Editing a minibinder against a hemerythrin-like protein

The target is a hemerythrin-like domain-containing protein from Flavobacteriales.

Target sequence: MKRNENLIPLSRDHHFGLLCSWKIRQGIKKDISYDRIKNYINHYWEENLSRHFEIEDIVLPETENNSLQVQMEKEHIEIKKLLKSINNSNDKKLLGDFADALRNHIRFEERMYFPHLEEYLTDEKMNEIGHQLNQIHQKEEDSYDDEFWK

Starting binder sequence: SLLSRYIDYEIFEEQLYQGVTFIYEGGGNESDAEEFAEDLLEAFVEDEEIVEELKEEVMEEVAEIIEELKRR

The predicted pose of the binder on its target:
Amino acid sequence: MKRNENLIPLSRDHHFGLLCSWKIRQGIKKDISYDRIKNYINHYWEENLSRHFEIEDIVLPETENNSLQVQMEKEHIEIKKLLKSINNSNDKKLLGDFADALRNHIRFEERMYFPHLEEYLTDEKMNEIGHQLNQIHQKEEDSYDDEFWK
Amino acid sequence: SLLSRYIDYEIFEEQLYQGVTFIYEGGGNESDAEEFAEDLLEAFVEDEEIVEELKEEVMEEVAEIIEELKRR
């Protein structure tokens, strides 16, 4: 299966999301303090993930009776809600829940949602998405000083 | 390759190489890289039987990347 070229920028973002999930799980495994992992999660959110979600919400077109789009939006809301809980708690379970939610959301988009868009949308609409992404998408980067996962 | 039959080989290979390199150069071991590689494969492939068929090839690629990094 080949990912439509017009979706590749978003699919590349997912690489960094999977790394984020892995880094959190490494921190939990290494018994790294809650605050150090939380600070990384907020960094990743502010520098990458918030923009990625915003782009998906704006650029990917609404389709009638599209339960997958509803699921995508719901999962974005749930991840934001987890982040808020993480910022107001010391419960390490929330960190693992965030890592799992992010990984599972990426799996949903790559396995279910993006293939649906590739089948459902016309070439013209897919090219429109690609054009919009070319104008507004910024490549994610993975730079953070406190490398606790090492 | 078997991978190219089920996934976009170019983007998967790119992400695998970058992730494994990041982990190994950051002090991770081969097991850490394999954990990431499995997550990556499972993000692209839903069918568990196909995932199991692909794991051997993916882990061979992880080992090859690490061997290359050791030579640097």

All structures and binding outcomes described here are computed predictions, and none has been measured.

The first step makes G28L in a binder loop, and the modelled interface improves greatly. Gly28 has no steady contact with the target, whereas leucine rests against target Trp22 and Lys150, probably covering exposed nonpolar surface. Elsewhere, binder Ser4 gains a backbone hydrogen bond with target Met1, and binder Phe36 meets target His15. This design becomes the current lead.

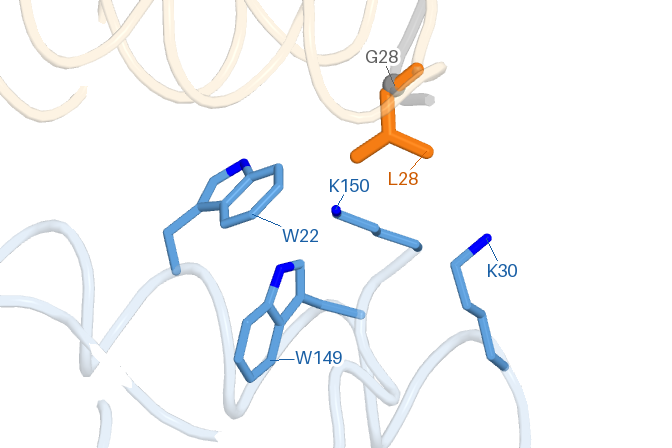
G28L is shown with target Trp22, Lys30, Trp149 and Lys150, with the old residue gray, the new one orange and the target's residues blue. Dashes in these pictures mark polar contacts in a single prediction; some don't hold up in repeat predictions, and the text doesn't count them.

With G26D+F44I, in the second and third helices, the modelled interface deteriorates sharply. Binder Gly26 grazes target Lys150 and binder Phe44 lies against target Glu110, but the variant has no reliable predicted placement, so neither edit can be singled out.

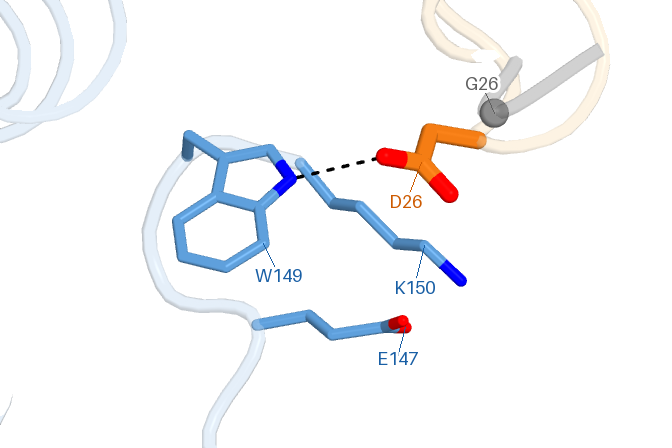
G26D is shown with target Glu147, Trp149 and Lys150.

D39N, in the third helix, makes the modelled interface deteriorate severely. Binder Asp39 forms salt bridges with target Arg25 and Arg103, and with asparagine the binder cannot be placed with confidence. Asparagine is similar in size but neutral, which suggests that the charge matters.

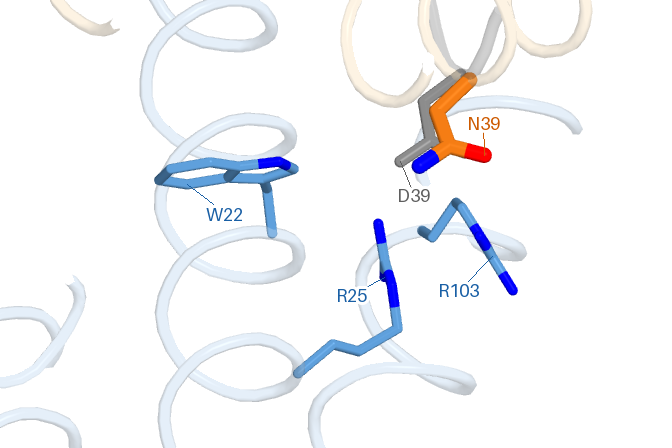
D39N is overlaid on the earlier design's pose, beside target Trp22, Arg25 and Arg103.

The next step, G26Q, leaves the modelled interface essentially unchanged. Where glycine only brushes target Lys150, glutamine leans on it and hydrogen-bonds to target Trp149. The cost of ordering a flexible side chain may offset these contacts, and the edit is not kept.

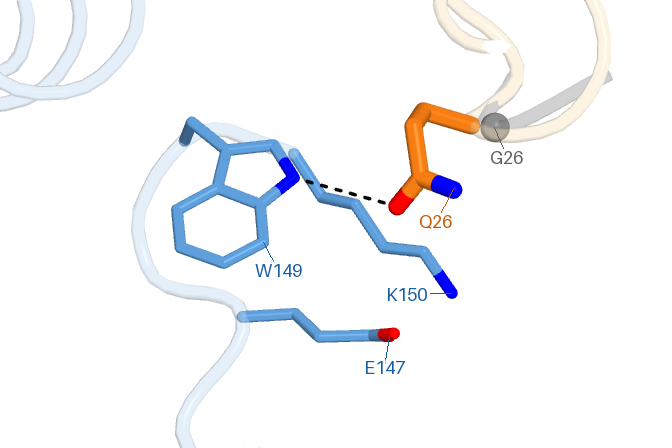
G26Q appears beside target Glu147, Trp149 and Lys150.

Under E10D+F44Y, the modelled interface holds steady. Binder Asp10, in the second helix, retains the salt bridge to target Lys2, and binder Tyr44 touches target Glu110 as phenylalanine does. Both edits largely conserve the chemistry, and the current lead stays as it is.

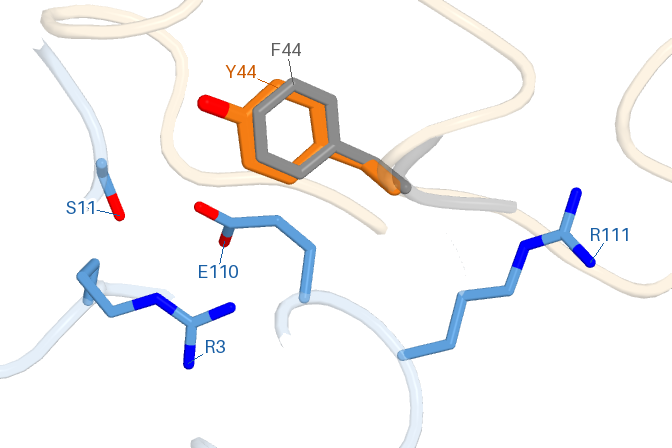
F44Y is drawn with target Arg3, Ser11, Glu110 and Arg111.

L40D+V45Y alters the third helix and the following loop, and the modelled interface deteriorates greatly. Binder Leu40 skims target Leu18, and the backbone of binder Val45 hydrogen-bonds to target Arg111. A charge near leucine may be unfavorable, but the variant yields no dependable complex in which to check this.

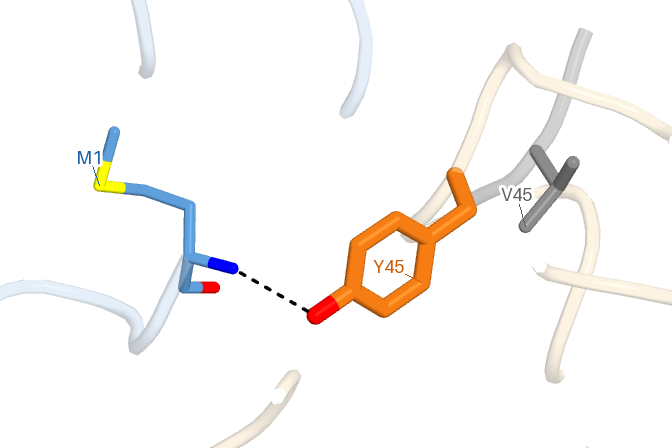
V45Y is shown with target Met1.

At the same positions, L40Y+V45I also makes the modelled interface deteriorate steeply. Binder Tyr40 reaches target His15 and Leu18, but binder Ile45 loses the hydrogen bond to target Arg111, and binder Gln15 switches its hydrogen bond from target Ser11 to His15. The added bulk may shift the binder's seating.

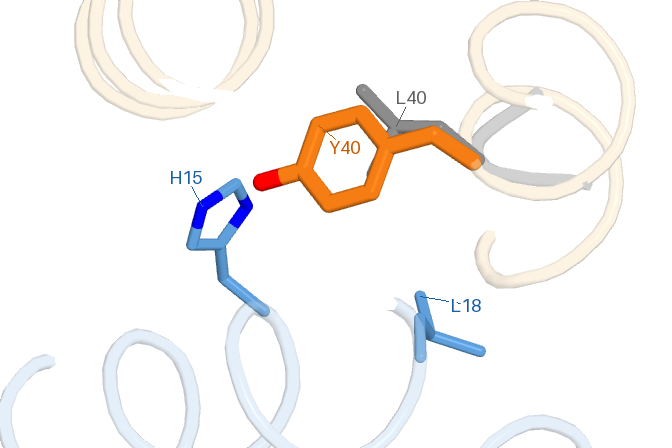
L40Y appears with target His15 and Leu18.

When E42K reverses a charge in the third helix, the modelled interface deteriorates sharply. The backbone hydrogen bond to target Arg111 survives, but the salt bridge with target Arg107 gives way to two neighboring positive charges, which probably repel. Binder Phe36 also loses contact with target His15 and Trp22.

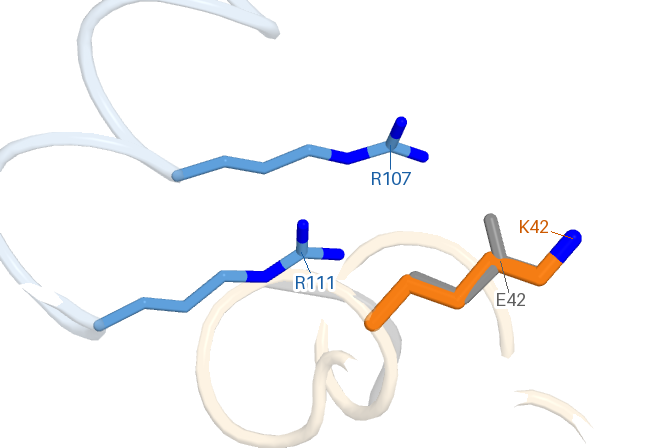
E42K is drawn with target Arg107 and Arg111.

E42M+A43I follows, and the modelled interface deteriorates heavily. Binder Ala43 touches target Leu18, and isoleucine extends this contact to target Ile106, Arg107 and Glu110. Binder Met42 lies along target Arg107 but cannot form a salt bridge. Lost charge pairing, crowding by isoleucine, or both may outweigh the extra packing.

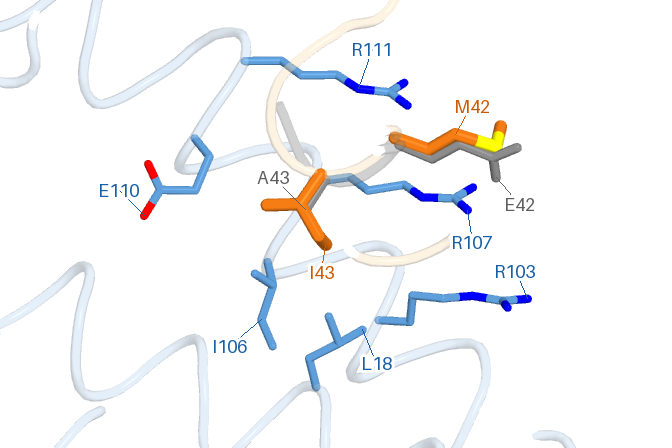
E42M+A43I is shown among target Leu18, Arg103, Ile106, Arg107, Glu110 and Arg111.

With F22D+E46Q, the modelled interface deteriorates greatly. Binder Phe22, in the second helix, nestles among target Leu19, Lys23, Asp142 and Trp149. Aspartate keeps only the Leu19 packing and brings a like charge near Asp142. Binder loop residue 46 still touches target Arg111, so F22D is the likelier cause, though it is not isolated.

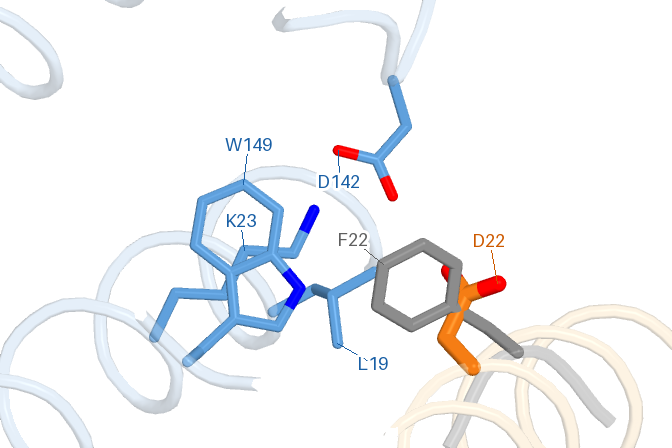
F22D appears with target Leu19, Lys23, Asp142 and Trp149.

D32H+E42D, both in the third helix, makes the modelled interface deteriorate severely. Binder residue 32 trades its salt bridge with target Lys29 for contact with target Trp22. Binder Asp42 keeps the bridge to target Arg107 and adds one to Arg111, while binder Ser4 loses its bond to target Met1. A new salt bridge need not mean a net gain.

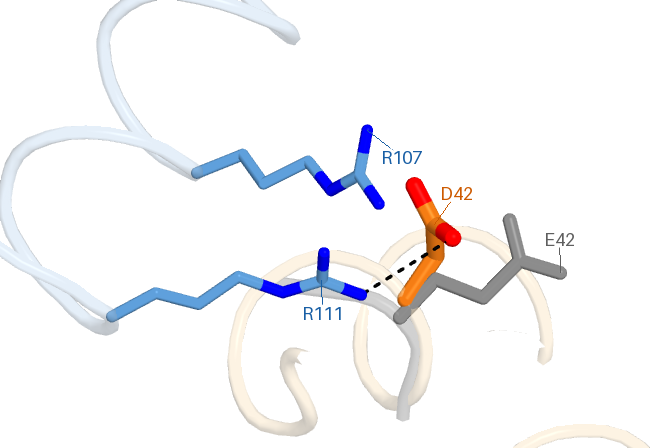
E42D is shown beside target Arg107 and Arg111.

After F22Y+F44E, the modelled interface deteriorates. Binder Tyr22 keeps most of the ring's packing and adds hydrogen bonds to target Lys23, Asp142 and Trp149. Binder Glu44, however, replaces a ring with a negative charge beside target Glu110, and binder Glu10 loses its bridge to target Lys2. Repulsion is a plausible cause, but the tyrosine's own effect is unknown.

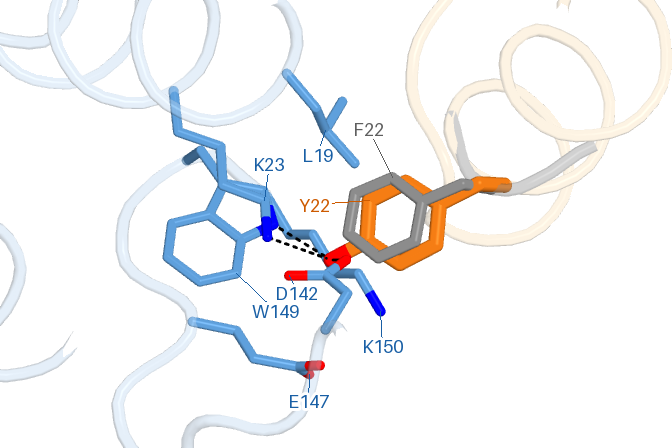
F22Y is drawn with target Leu19, Lys23, Asp142, Glu147, Trp149 and Lys150.

F22S alone makes the modelled interface deteriorate sharply. Serine hydrogen-bonds to target Asp142 but gives up all the ring's packing, and binder Phe36 parts from target His15 and Trp22. A small polar group seems a poor substitute for a large aromatic surface here.

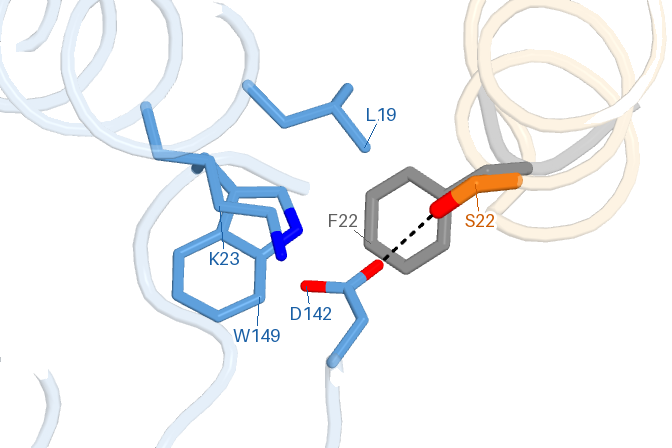
F22S appears among target Leu19, Lys23, Asp142 and Trp149.

E10D+E46D shortens two acidic side chains, and the modelled interface deteriorates. Binder Asp10 still pairs with target Lys2, and binder Asp46 adds a salt bridge to its contact with target Arg111. Binder Ser4 loses its bond to target Met1, but the contacts at the edited positions do not explain the result.

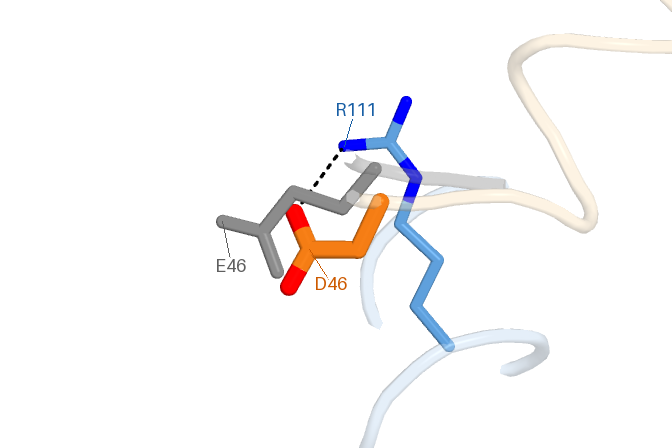
E46D is shown with target Arg111.

With R5K+D32T, the modelled interface deteriorates greatly. Binder residue 5, in the first helix, hardly reaches target Met1 in either form. Binder Thr32, like histidine earlier, touches target Trp22 and forfeits the bridge to target Lys29. That shared loss may matter, although binder Ser4 and Phe36 also lose contacts.

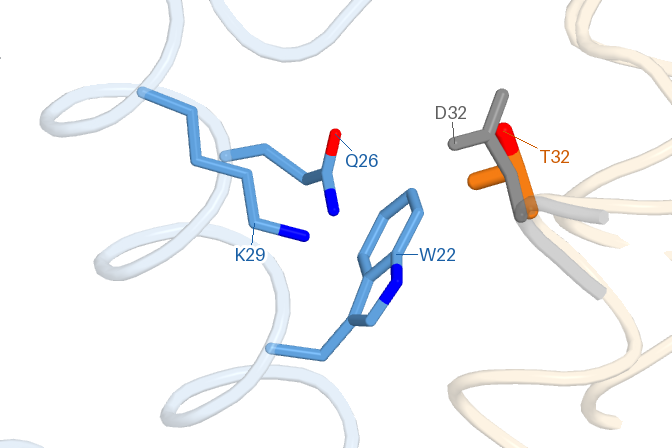
D32T is drawn with target Trp22, Gln26 and Lys29.

With Q15G+F44Y, the modelled interface improves. Binder Gln15, in the second helix, hydrogen-bonds to the backbone of target Ser11 and presses on target His15, which glycine scarcely touches. Binder Ile11 now packs against His15 and forms a backbone hydrogen bond to it, while binder Phe36 leaves it. Binder Glu14 adds packing on target Arg12, and binder Tyr44 stays against target Glu110. Since F44Y made little difference alongside E10D, the room opened by glycine may be what helps, though Q15G is not tested alone. Both edits join G28L in the current lead.

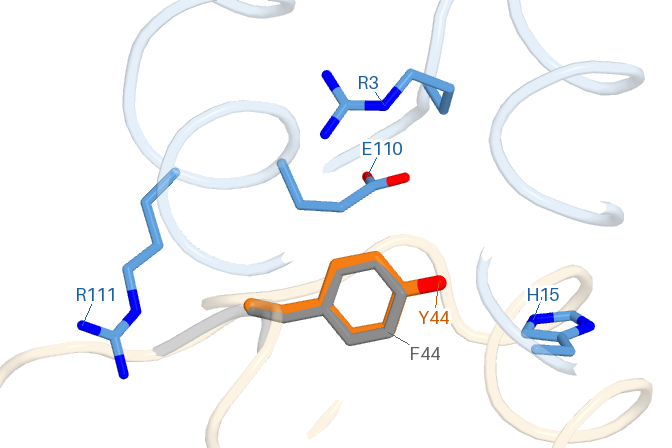
F44Y appears with target Arg3, His15, Glu110 and Arg111.

On this background, D39W+E42D makes the modelled interface deteriorate. Binder Trp39 spreads over target Ser21, Trp22, Arg25 and Arg103 but loses aspartate's salt bridges. Binder Asp42 pairs with target Arg103 and Arg111 as well as Arg107. These gains may only partly make up for the missing charge at position 39.

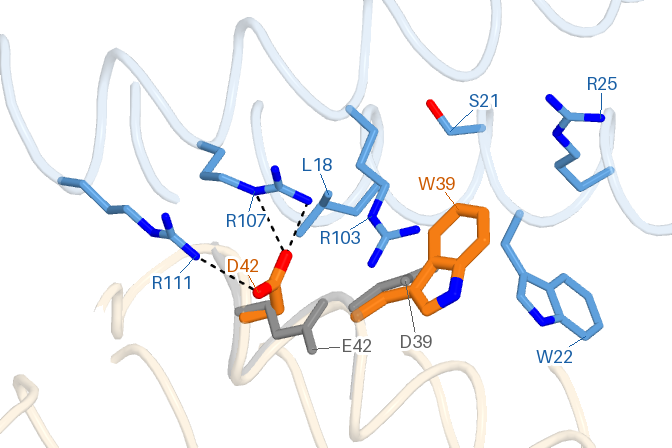
D39W+E42D is shown with target Leu18, Ser21, Trp22, Arg25, Arg103, Arg107 and Arg111.

S4A+D32E leaves the modelled interface about level. Binder residue 4, in the first helix, keeps its hydrogen bond to target Met1, as does binder residue 32 with target Trp22. Both bonds use the binder's backbone, which probably explains the tolerance. Neither edit is kept.

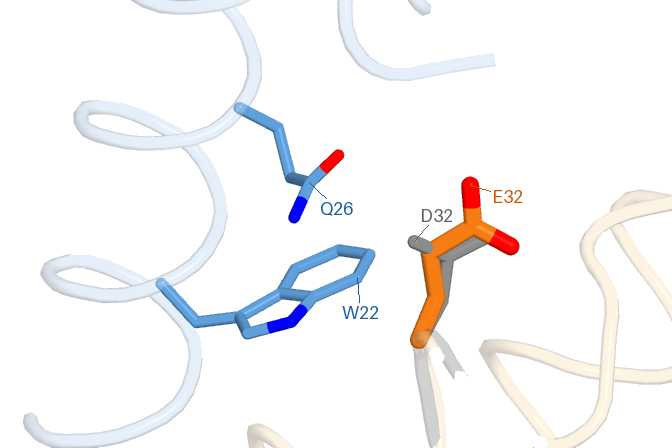
D32E is drawn beside target Trp22 and Gln26.

The best design overall carries Q15G+G28L+F44Y, and its modelled interface is confidently predicted and greatly improved over the start.

Final binder sequence: SLLSRYIDYEIFEEGLYQGVTFIYEGGLNESDAEEFAEDLLEAYVEDEEIVEELKEEVMEEVAEIIEELKRR

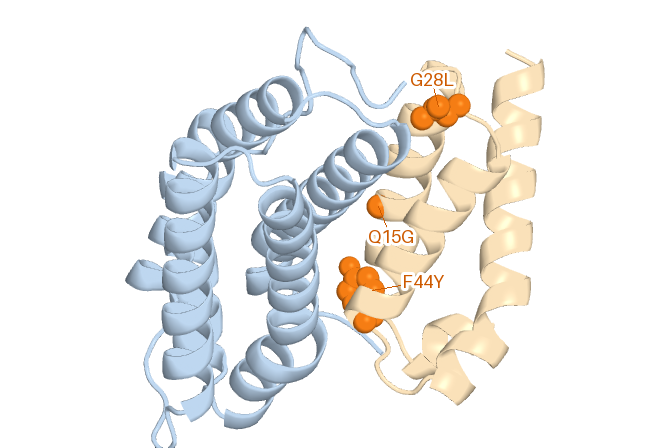
The whole final complex shows the target in pale blue and the binder in pale orange, with Q15G, G28L and F44Y as orange spheres.

The predictions favor a binder that covers target Leu18, Leu19, Trp22 and Trp149 with large nonpolar side chains. Binder Phe22, Ile23, Leu28 and Phe36 do this, and single edits support the ring at 22 and the leucine at 28. They also favor acids facing the target's basic residues, most clearly binder Asp39 against target Arg25 and Arg103, and binder Glu42 against target Arg107. Binder Asp8, Glu10, Glu14 and Glu35 extend this pattern to target Lys2, Arg12 and Lys29, and paired edits suggest keeping an acid at binder position 32.

Glycine at binder position 15 is favored together with tyrosine at 44, and backbone hydrogen bonds to target Met1 and Arg111 appear worth preserving. The predictions argue against removing the charge at binder position 39 or 42, shrinking residue 22, placing like charges beside target Arg107, Glu110 or Asp142, and, less certainly, adding bulk at binder positions 40, 43 and 45. Extra contacts alone do not reliably improve the modelled interface.